The target is aldoketomutase from Bacillota.

Target sequence: MKFDHFNFNVLDLEKSLAFYKEALGLEPVRRKEGDGFTLVYLGDGTGGFALELTWMHGRTEKYDLGEGEFHLALTTADIEAAHKKHEQMGCICFENPAMGIYFIEDPDGYWIEIVPQR

Starting nanobody, numbered sequentially along the chain: QVQLVESGGGLVQAGGSLRLSCAVSGRLLKNLVVGWFRQAPGKEREFVATILLFKGMPLYADSVKGRFTISRDTAKNMVFLQMNSLKIEDTALYYCAVQDSKRVKLTEDEEKYDYWGQGTQVTVSS

Here is the predicted structure of the unmutated complex.
């Protein structure tokens, strides 16, 4: 078995696409149109695991993430440069300096962990 | 209006154990950092431990590592401090404090904590 993708349901597809490109450098690698929904798969340039964004057409109510005891993690070669960018974007939601990591929050409230590459 | 209620303080002999509880209520953001601080008579208040409720990530003061364990119950907005191998030096008034902000940090810095409880007394005797 291999990891393939993880999904976030998003309220505003174009807003989310802009966020993931600017914050994380993630780009669309696949798009699928269905009846009343759009799927976009975001890649990191490796051709492997993708973040799937599901946009349900016509939905206006914010998604209830429940307890939200889940997150996506990405590594970066330059965590100080990433932190500076994310601070300027205003998307940092949690910092753990002792572990050298922090989290950003996407437009729908999903948490993404930013981890230094070893 | 955020409220914090500490409980579980008391008198215990050195080497013994106590479990403190902190209940956090009011209008809260989902992602809370809840910490424990303590103040002995005639001393400055000092950091003990803190935890991100949402992910359960903790930070401990060096003086309590291996003896104290911070934990949480996210559904009840409660934080617990299990204190084992208690020493006379652990005698203090223990305060619960919370960061209720869109941006939170695991930190020893008291200035980052927005709301504070009344404290619960822990007294360790020989």
């Amino acid at each position: 078995m291999k990891f393939d993708h993880f999904n976030f349901n998003v309220l505003d597809l174009e807003k989310s696409l802009a966020f993931y490109k600017e914050a994380l450098g993630l780009e669309p690698v696949r798009r699928k149109e269905g009846d009343g929904f759009t799927l976009v798969y975001l890649g990191d340039g490796t051709g492997g695991f993708a973040l799937e964004l599901t946009w349900m057409h016509g939905r206006t109510e914010k998604y209830d993430l429940g307890e939200g005891e889940f997150h996506l993690a990405l590594t970066t070669a330059d965590i100080e440069a990433a932190h500076k960018k994310h601070e300027q974007m205003g998307c940092i939601c949690f910092e753990n300096p002792a572990m050298g990591i922090y989290f950003i929050e996407d437009p729908d409230g999903y948490w993404i962990e930013i981890v230094p590459q070893r | 209006q955020v409220q914090l209620v500490e409980s579980g303080g008391g008198l215990v002999q050195a080497g013994g154990s106590l479990r403190l509880s902190c209940a956090v209520s009011g209008r809260l953001l989902k992602n809370l950092v809840v910490g424990w601080f303590r103040q002995a008579p005639g001393k400055e208040r000092e950091f003990v431990a803190t935890i991100l409720l949402f992910k359960g990530m903790p930070l401990y003061a060096d003086s309590v590592k291996g003896r104290f364990t911070i934990s949480r119950d996210t559904a009840k907005n409660m934080v617990f401090l299990q204190m084992n191998s208690l020493k006379i030096e652990d005698t203090a008034l223990y305060y619960c404090a919370v960061q209720d902000s869109k941006r939170v940090k695991l930190t020893e810095d008291e200035e980052k904590y927005d709301y504070w409880g009344q404290g619960t007394q822990v007294t360790v005797s020989s």

All structures and binding outcomes here are computed by a predictive model, and none is measured.

## Mutant 1: F54S and V104T

The binder's Phe54, in CDR2, rests against the target's Glu67, Gly68 and Trp111. Its Val104, in CDR3, touches target Phe94 and makes backbone hydrogen bonds with Cys93 and Glu95.

The mutant is predicted to bind more tightly and becomes the current lead. Ser54 only grazes the target, while Thr104 keeps the backbone bonds. Binder Asn31 gains a hydrogen bond to the target's Cys93 backbone, and binder Lys55 reaches target Phe103. The loops may settle better, though neither change can be credited alone.

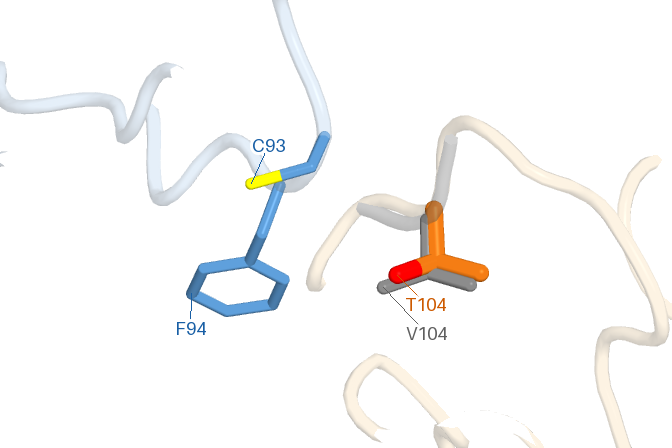
V104T beside target Cys93 and Phe94, with the old side chain gray, the new one orange and target residues blue. Only one of the repeated predictions is pictured each time, with dashes for its possible hydrogen bonds; the text goes by what most predictions agree on, which may be fewer bonds.

## Mutant 2: L52E and T104V

The binder's Leu52, in CDR2, lies against target Phe94 and Trp111, and its Thr104 pairs with the target backbone.

Predicted affinity falls. Glu52 touches the same rings and Val104 regains Phe94, but binder Asn31 loses its hydrogen bond and binder Val33 leaves Phe94. Burying a carboxylate against aromatic rings is probably costly, and removing the threonine hydroxyl may also matter.

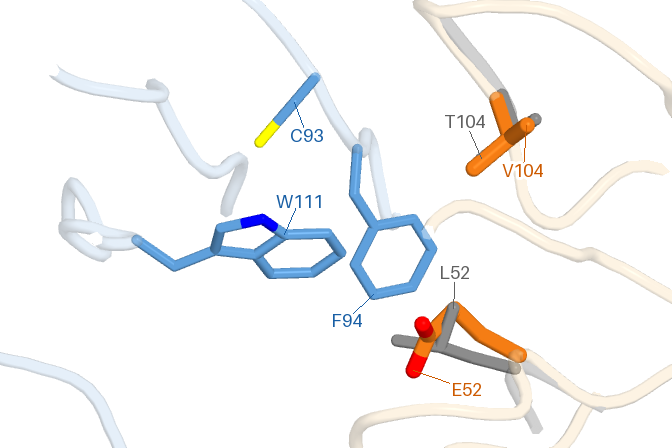
T104V and L52E with target Cys93, Phe94 and Trp111.

## Mutant 3: S54P and L106M

Binder Ser54 makes little contact. Binder Leu106, in CDR3, sits against target Phe94 and Asn96 and forms a backbone hydrogen bond with Glu95.

This pair scores far below the current lead. Met106 keeps leucine's contacts and Pro54 meets target Glu69, but binder Lys55 loses its hydrogen bond to target His71, and binder Asn31 its bond to Cys93. Proline may distort CDR2, or flexible methionine may fit less snugly.

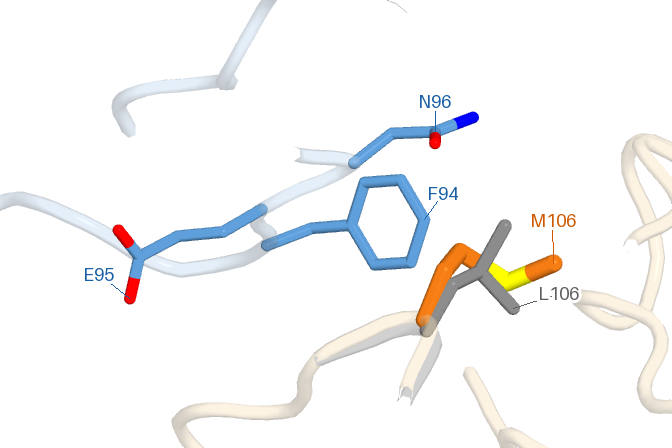
L106M next to target Phe94, Glu95 and Asn96.

## Mutant 4: L52W and R103W

Binder Leu52 contacts target Phe94 and Trp111. Binder Arg103, in CDR3, forms salt bridges with target Glu87 and Glu95 and touches Ile92.

Predicted affinity is far lower, and the model cannot place the nanobody reliably. Crowding at position 52 or loss of the salt bridges could be responsible.

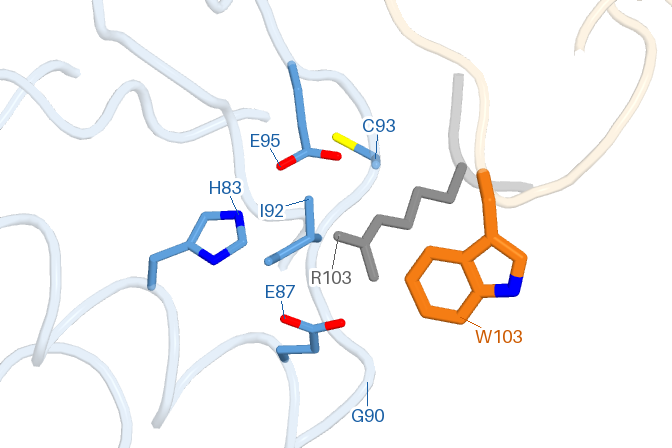
R103W laid onto the earlier design's pose, with target His83, Glu87, Ile92 and Glu95.

## Mutant 5: K55L and K105V

The binder's Lys55, in CDR2, hydrogen-bonds to target His71 and the backbone of Gly68 and Phe70, and also touches Phe103 and Trp111. Its Lys105, in CDR3, leans on target Pro97.

The combination is computed to be favorable and becomes the current lead. Leu55 gives up the hydrogen bonds and rests against target Glu69, Phe103 and Trp111, while Val105 touches Glu95 and Pro97. Leucine plausibly covers the aromatic rings without the cost of stripping water from a charge, although valine may share the gain.

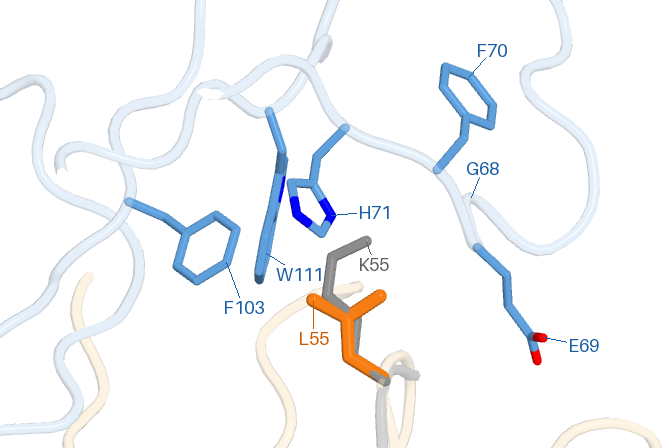
K55L among target Gly68, Glu69, Phe70, His71, Phe103 and Trp111.

## Mutant 6: K30I and L52W

Binder Lys30, in CDR1, hydrogen-bonds to the target's Gly68 backbone and touches Trp111. Binder Leu52 lies against target Phe94 and Trp111.

The mutant is predicted to bind far more weakly, with no dependable binding geometry. Isoleucine cannot supply lysine's hydrogen bond, but L52W is shared with mutant 4, which suggests tryptophan is too large here.

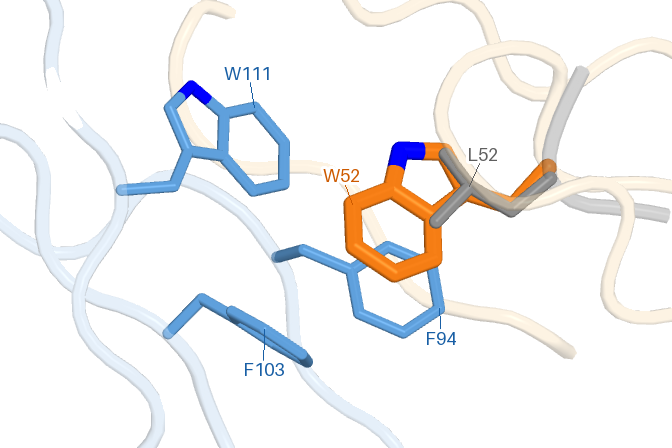
L52W beside target Phe94, Phe103 and Trp111.

## Mutant 7: V33N and L52F

The binder's Val33, in CDR1, and Leu52 both touch target Phe94, and Leu52 also reaches Trp111.

Predicted affinity falls sharply. Asn33 only brushes Phe94. Phe52 keeps both aromatic partners, but binder Leu55 loses target Trp111. The larger ring may displace its neighbor, and a polar amide is probably a poor cover for Phe94.

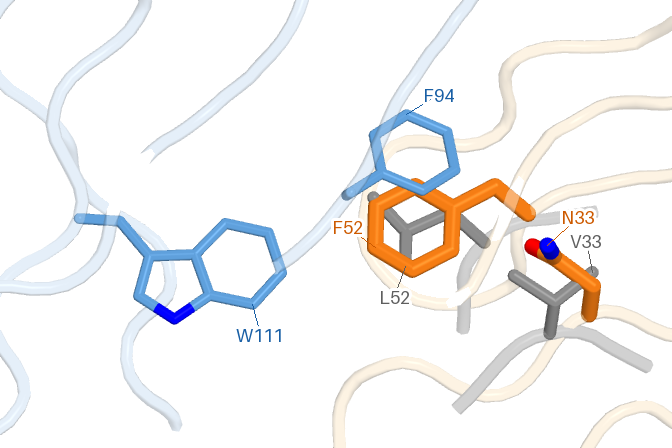
L52F and V33N with target Phe94 and Trp111.

## Mutant 8: K30R and V105T

Binder Lys30 contacts target Gly68 and Trp111, while binder Val105 touches target Glu95 and Pro97.

Predicted affinity is essentially unchanged, and the current lead stays. Arg30 hydrogen-bonds to the target backbone at Gly68, Phe70 and Gly109, and Thr105 retains only Pro97. Either both changes are nearly neutral or their effects cancel.

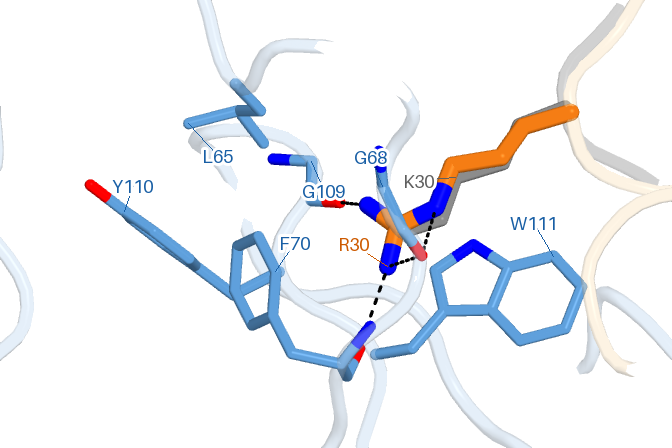
K30R near target Gly68, Phe70, Gly109 and Trp111.

## Mutant 9: S54N and L106F

Binder Ser54 skims target Glu69 and Trp111, and binder Leu106 sits against target Phe94 and Asn96.

The mutant scores below the current lead. Asn54 meets Trp111 and Phe106 keeps leucine's contacts. Binder Lys30 trades its packing against target Gly68 for a salt bridge with target Glu105 and a hydrogen bond to Gly109. These contacts do not explain the decline.

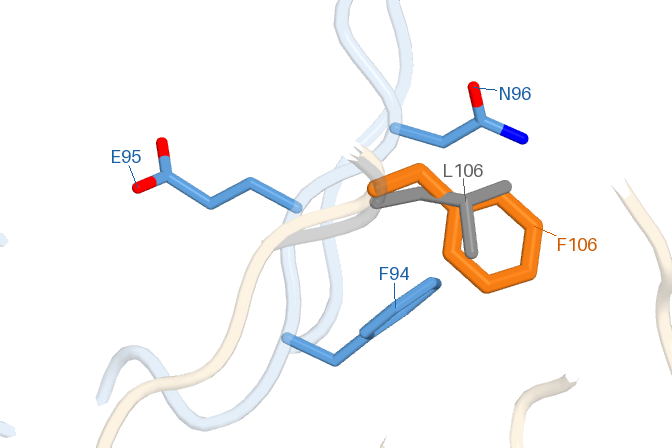
L106F next to target Phe94, Glu95 and Asn96.

## Mutant 10: S54V and R103W

Binder Ser54 has little contact to lose, whereas binder Arg103 holds salt bridges to target Glu87 and Glu95.

Predicted affinity rises, and this mutant becomes the current lead. Val54 fits against target Gly68 and Trp111. Trp103 spreads across target His83, Glu87, Ile92 and Glu95, with a hydrogen bond to Glu95. Binder Lys30 also bonds to the target's Gly109 backbone. Added nonpolar contact from either change may outweigh the lost salt bridges. That R103W is accepted here points further to L52W as the problem in mutant 4.

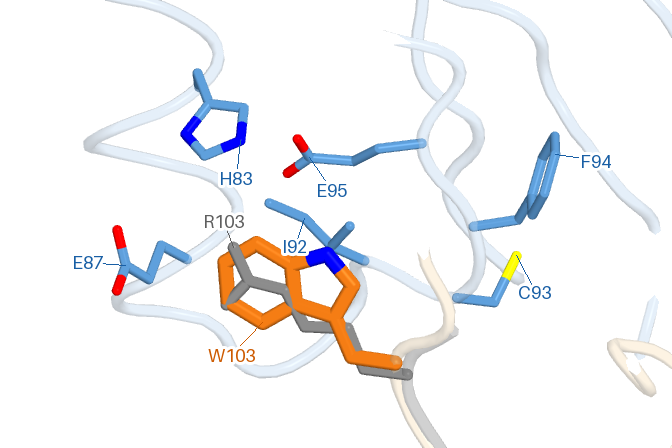
R103W with target His83, Glu87, Ile92 and Glu95.

## Mutant 11: L55T and M57I

In CDR2, the binder's Leu55 covers target Phe103 and Trp111, and its Met57 covers target Phe94 and Phe103.

The pair is computed to be strongly unfavorable. Thr55 has no lasting contact, and Ile57 only grazes target Asn96. These shorter, beta-branched side chains apparently cannot reach the rings.

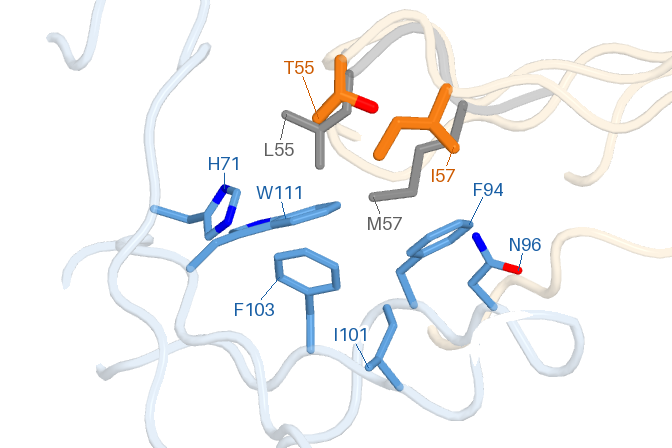
M57I and L55T near target Phe94, Asn96, Phe103 and Trp111.

## Mutant 12: V33S and L106G

Binder Val33 and Leu106 both contact target Phe94, with Leu106 also touching Asn96.

Predicted affinity is much lower, and the complex has no trustworthy arrangement. Both changes remove nonpolar cover from Phe94, and glycine may also loosen the CDR3 backbone.

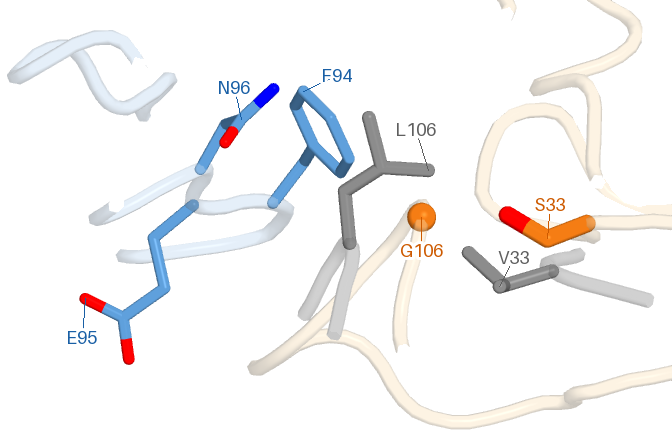
L106G and V33S with target Phe94, Glu95 and Asn96.

## Mutant 13: L55K and L106P

Binder Leu55 lies against target Phe103 and Trp111, and binder Leu106 pairs its backbone with target Glu95.

The mutant scores far below the current lead, and its placement is uncertain. Earlier designs dock with Lys55, so proline is the likelier cause. It lacks an amide hydrogen and may break the backbone pairing.

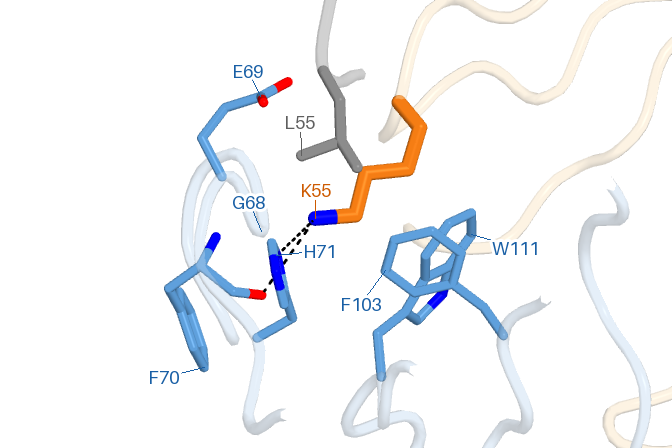
L55K among target Gly68, Phe70, His71, Phe103 and Trp111.

## Mutant 14: L52T and L106E

The binder's Leu52 touches target Phe94 and Trp111, and its Leu106 touches target Phe94 and Asn96.

Binding is predicted to be far weaker, and no reliable complex emerges. Threonine shortens one nonpolar contact and glutamate puts a charge in the other, probably leaving Phe94 poorly covered.

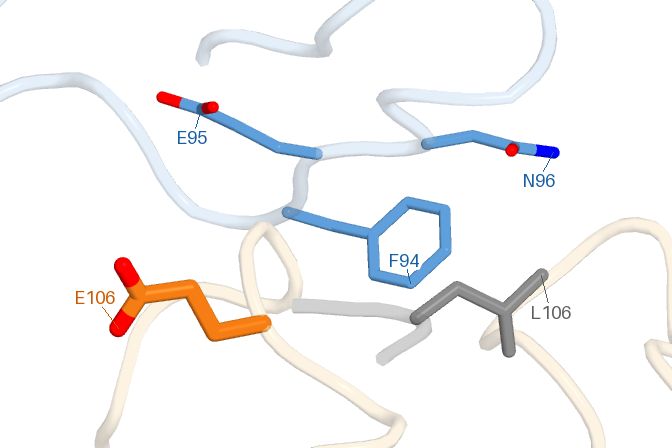
L106E laid onto the earlier design's pose, with target Phe94, Glu95 and Asn96.

## Mutant 15: L55F and L106N

Binder Leu55 contacts target Phe103 and Trp111, while binder Leu106 contacts target Phe94 and Asn96.

Predicted affinity falls steeply, and the model does not settle on a binding mode. Phenylalanine may crowd position 55, or asparagine may be too polar beside Phe94. Since every change at 106 comes with a partner, the case for leucine is consistent but indirect.

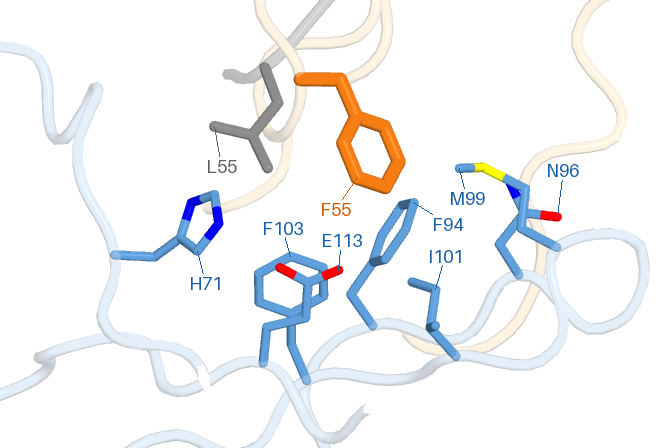
L55F near target His71, Phe94, Ile101 and Phe103.

## Mutant 16: K30R and T104V

Binder Lys30 touches target Gly68 and Trp111 and bonds to the Gly109 backbone. Binder Thr104 pairs with the target backbone at Cys93 and Glu95, and its side chain also hydrogen-bonds to Cys93.

The mutant is computed to be strongly unfavorable. Arg30 bonds to the Gly68 and Gly109 backbone. Val104 touches target Phe94 but lacks the side-chain bond, and binder Val33 loses Phe94, as in mutant 2. Because K30R appears tolerated in mutant 8, the lost hydroxyl is the likelier cause.

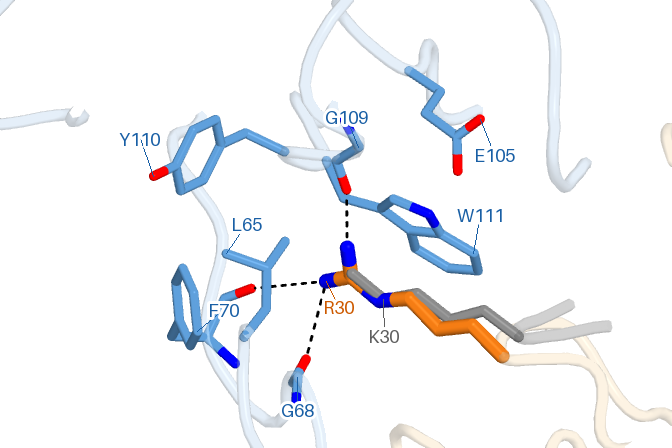
K30R near target Gly68, Glu105, Gly109 and Trp111.

## What this target wants

The best design is mutant 10, which carries F54V, K55L, R103W, V104T and K105V. Its predicted affinity is far higher than that of the starting nanobody, and its interface is modelled with confidence.

Final sequence: QVQLVESGGGLVQAGGSLRLSCAVSGRLLKNLVVGWFRQAPGKEREFVATILLVLGMPLYADSVKGRFTISRDTAKNMVFLQMNSLKIEDTALYYCAVQDSKWTVLTEDEEKYDYWGQGTQVTVSS

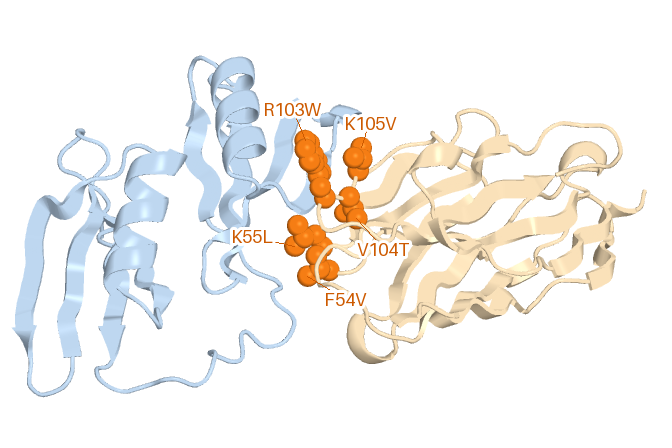
The final complex, with the target pale blue, the binder pale orange and side chains that differ from the start as orange spheres.

The predictions favor closely fitted nonpolar side chains over the target's Phe94, Phe103 and Trp111. On the binder, these are valine at 33 and 54, leucine at 52, 55 and 106, and methionine at 57.

They also favor a CDR3 whose backbone at 104 and 106 pairs with the target strand at Cys93 and Glu95. Threonine at binder position 104 adds a hydrogen bond, tryptophan at 103 covers the surface around target His83 and Ile92, and a small residue at 105 meets target Pro97. Polar contacts from the binder's Lys30, Asn31 and framework Arg72, which forms a salt bridge with target Glu69, complete the interface.

The predictions, all from paired changes, argue against aromatic or polar residues at binder position 52, shortening 55 and 57, polar residues at 33, proline at 54, valine at 104 and replacing Leu106. Extra hydrogen bonds or salt bridges do not by themselves raise predicted affinity.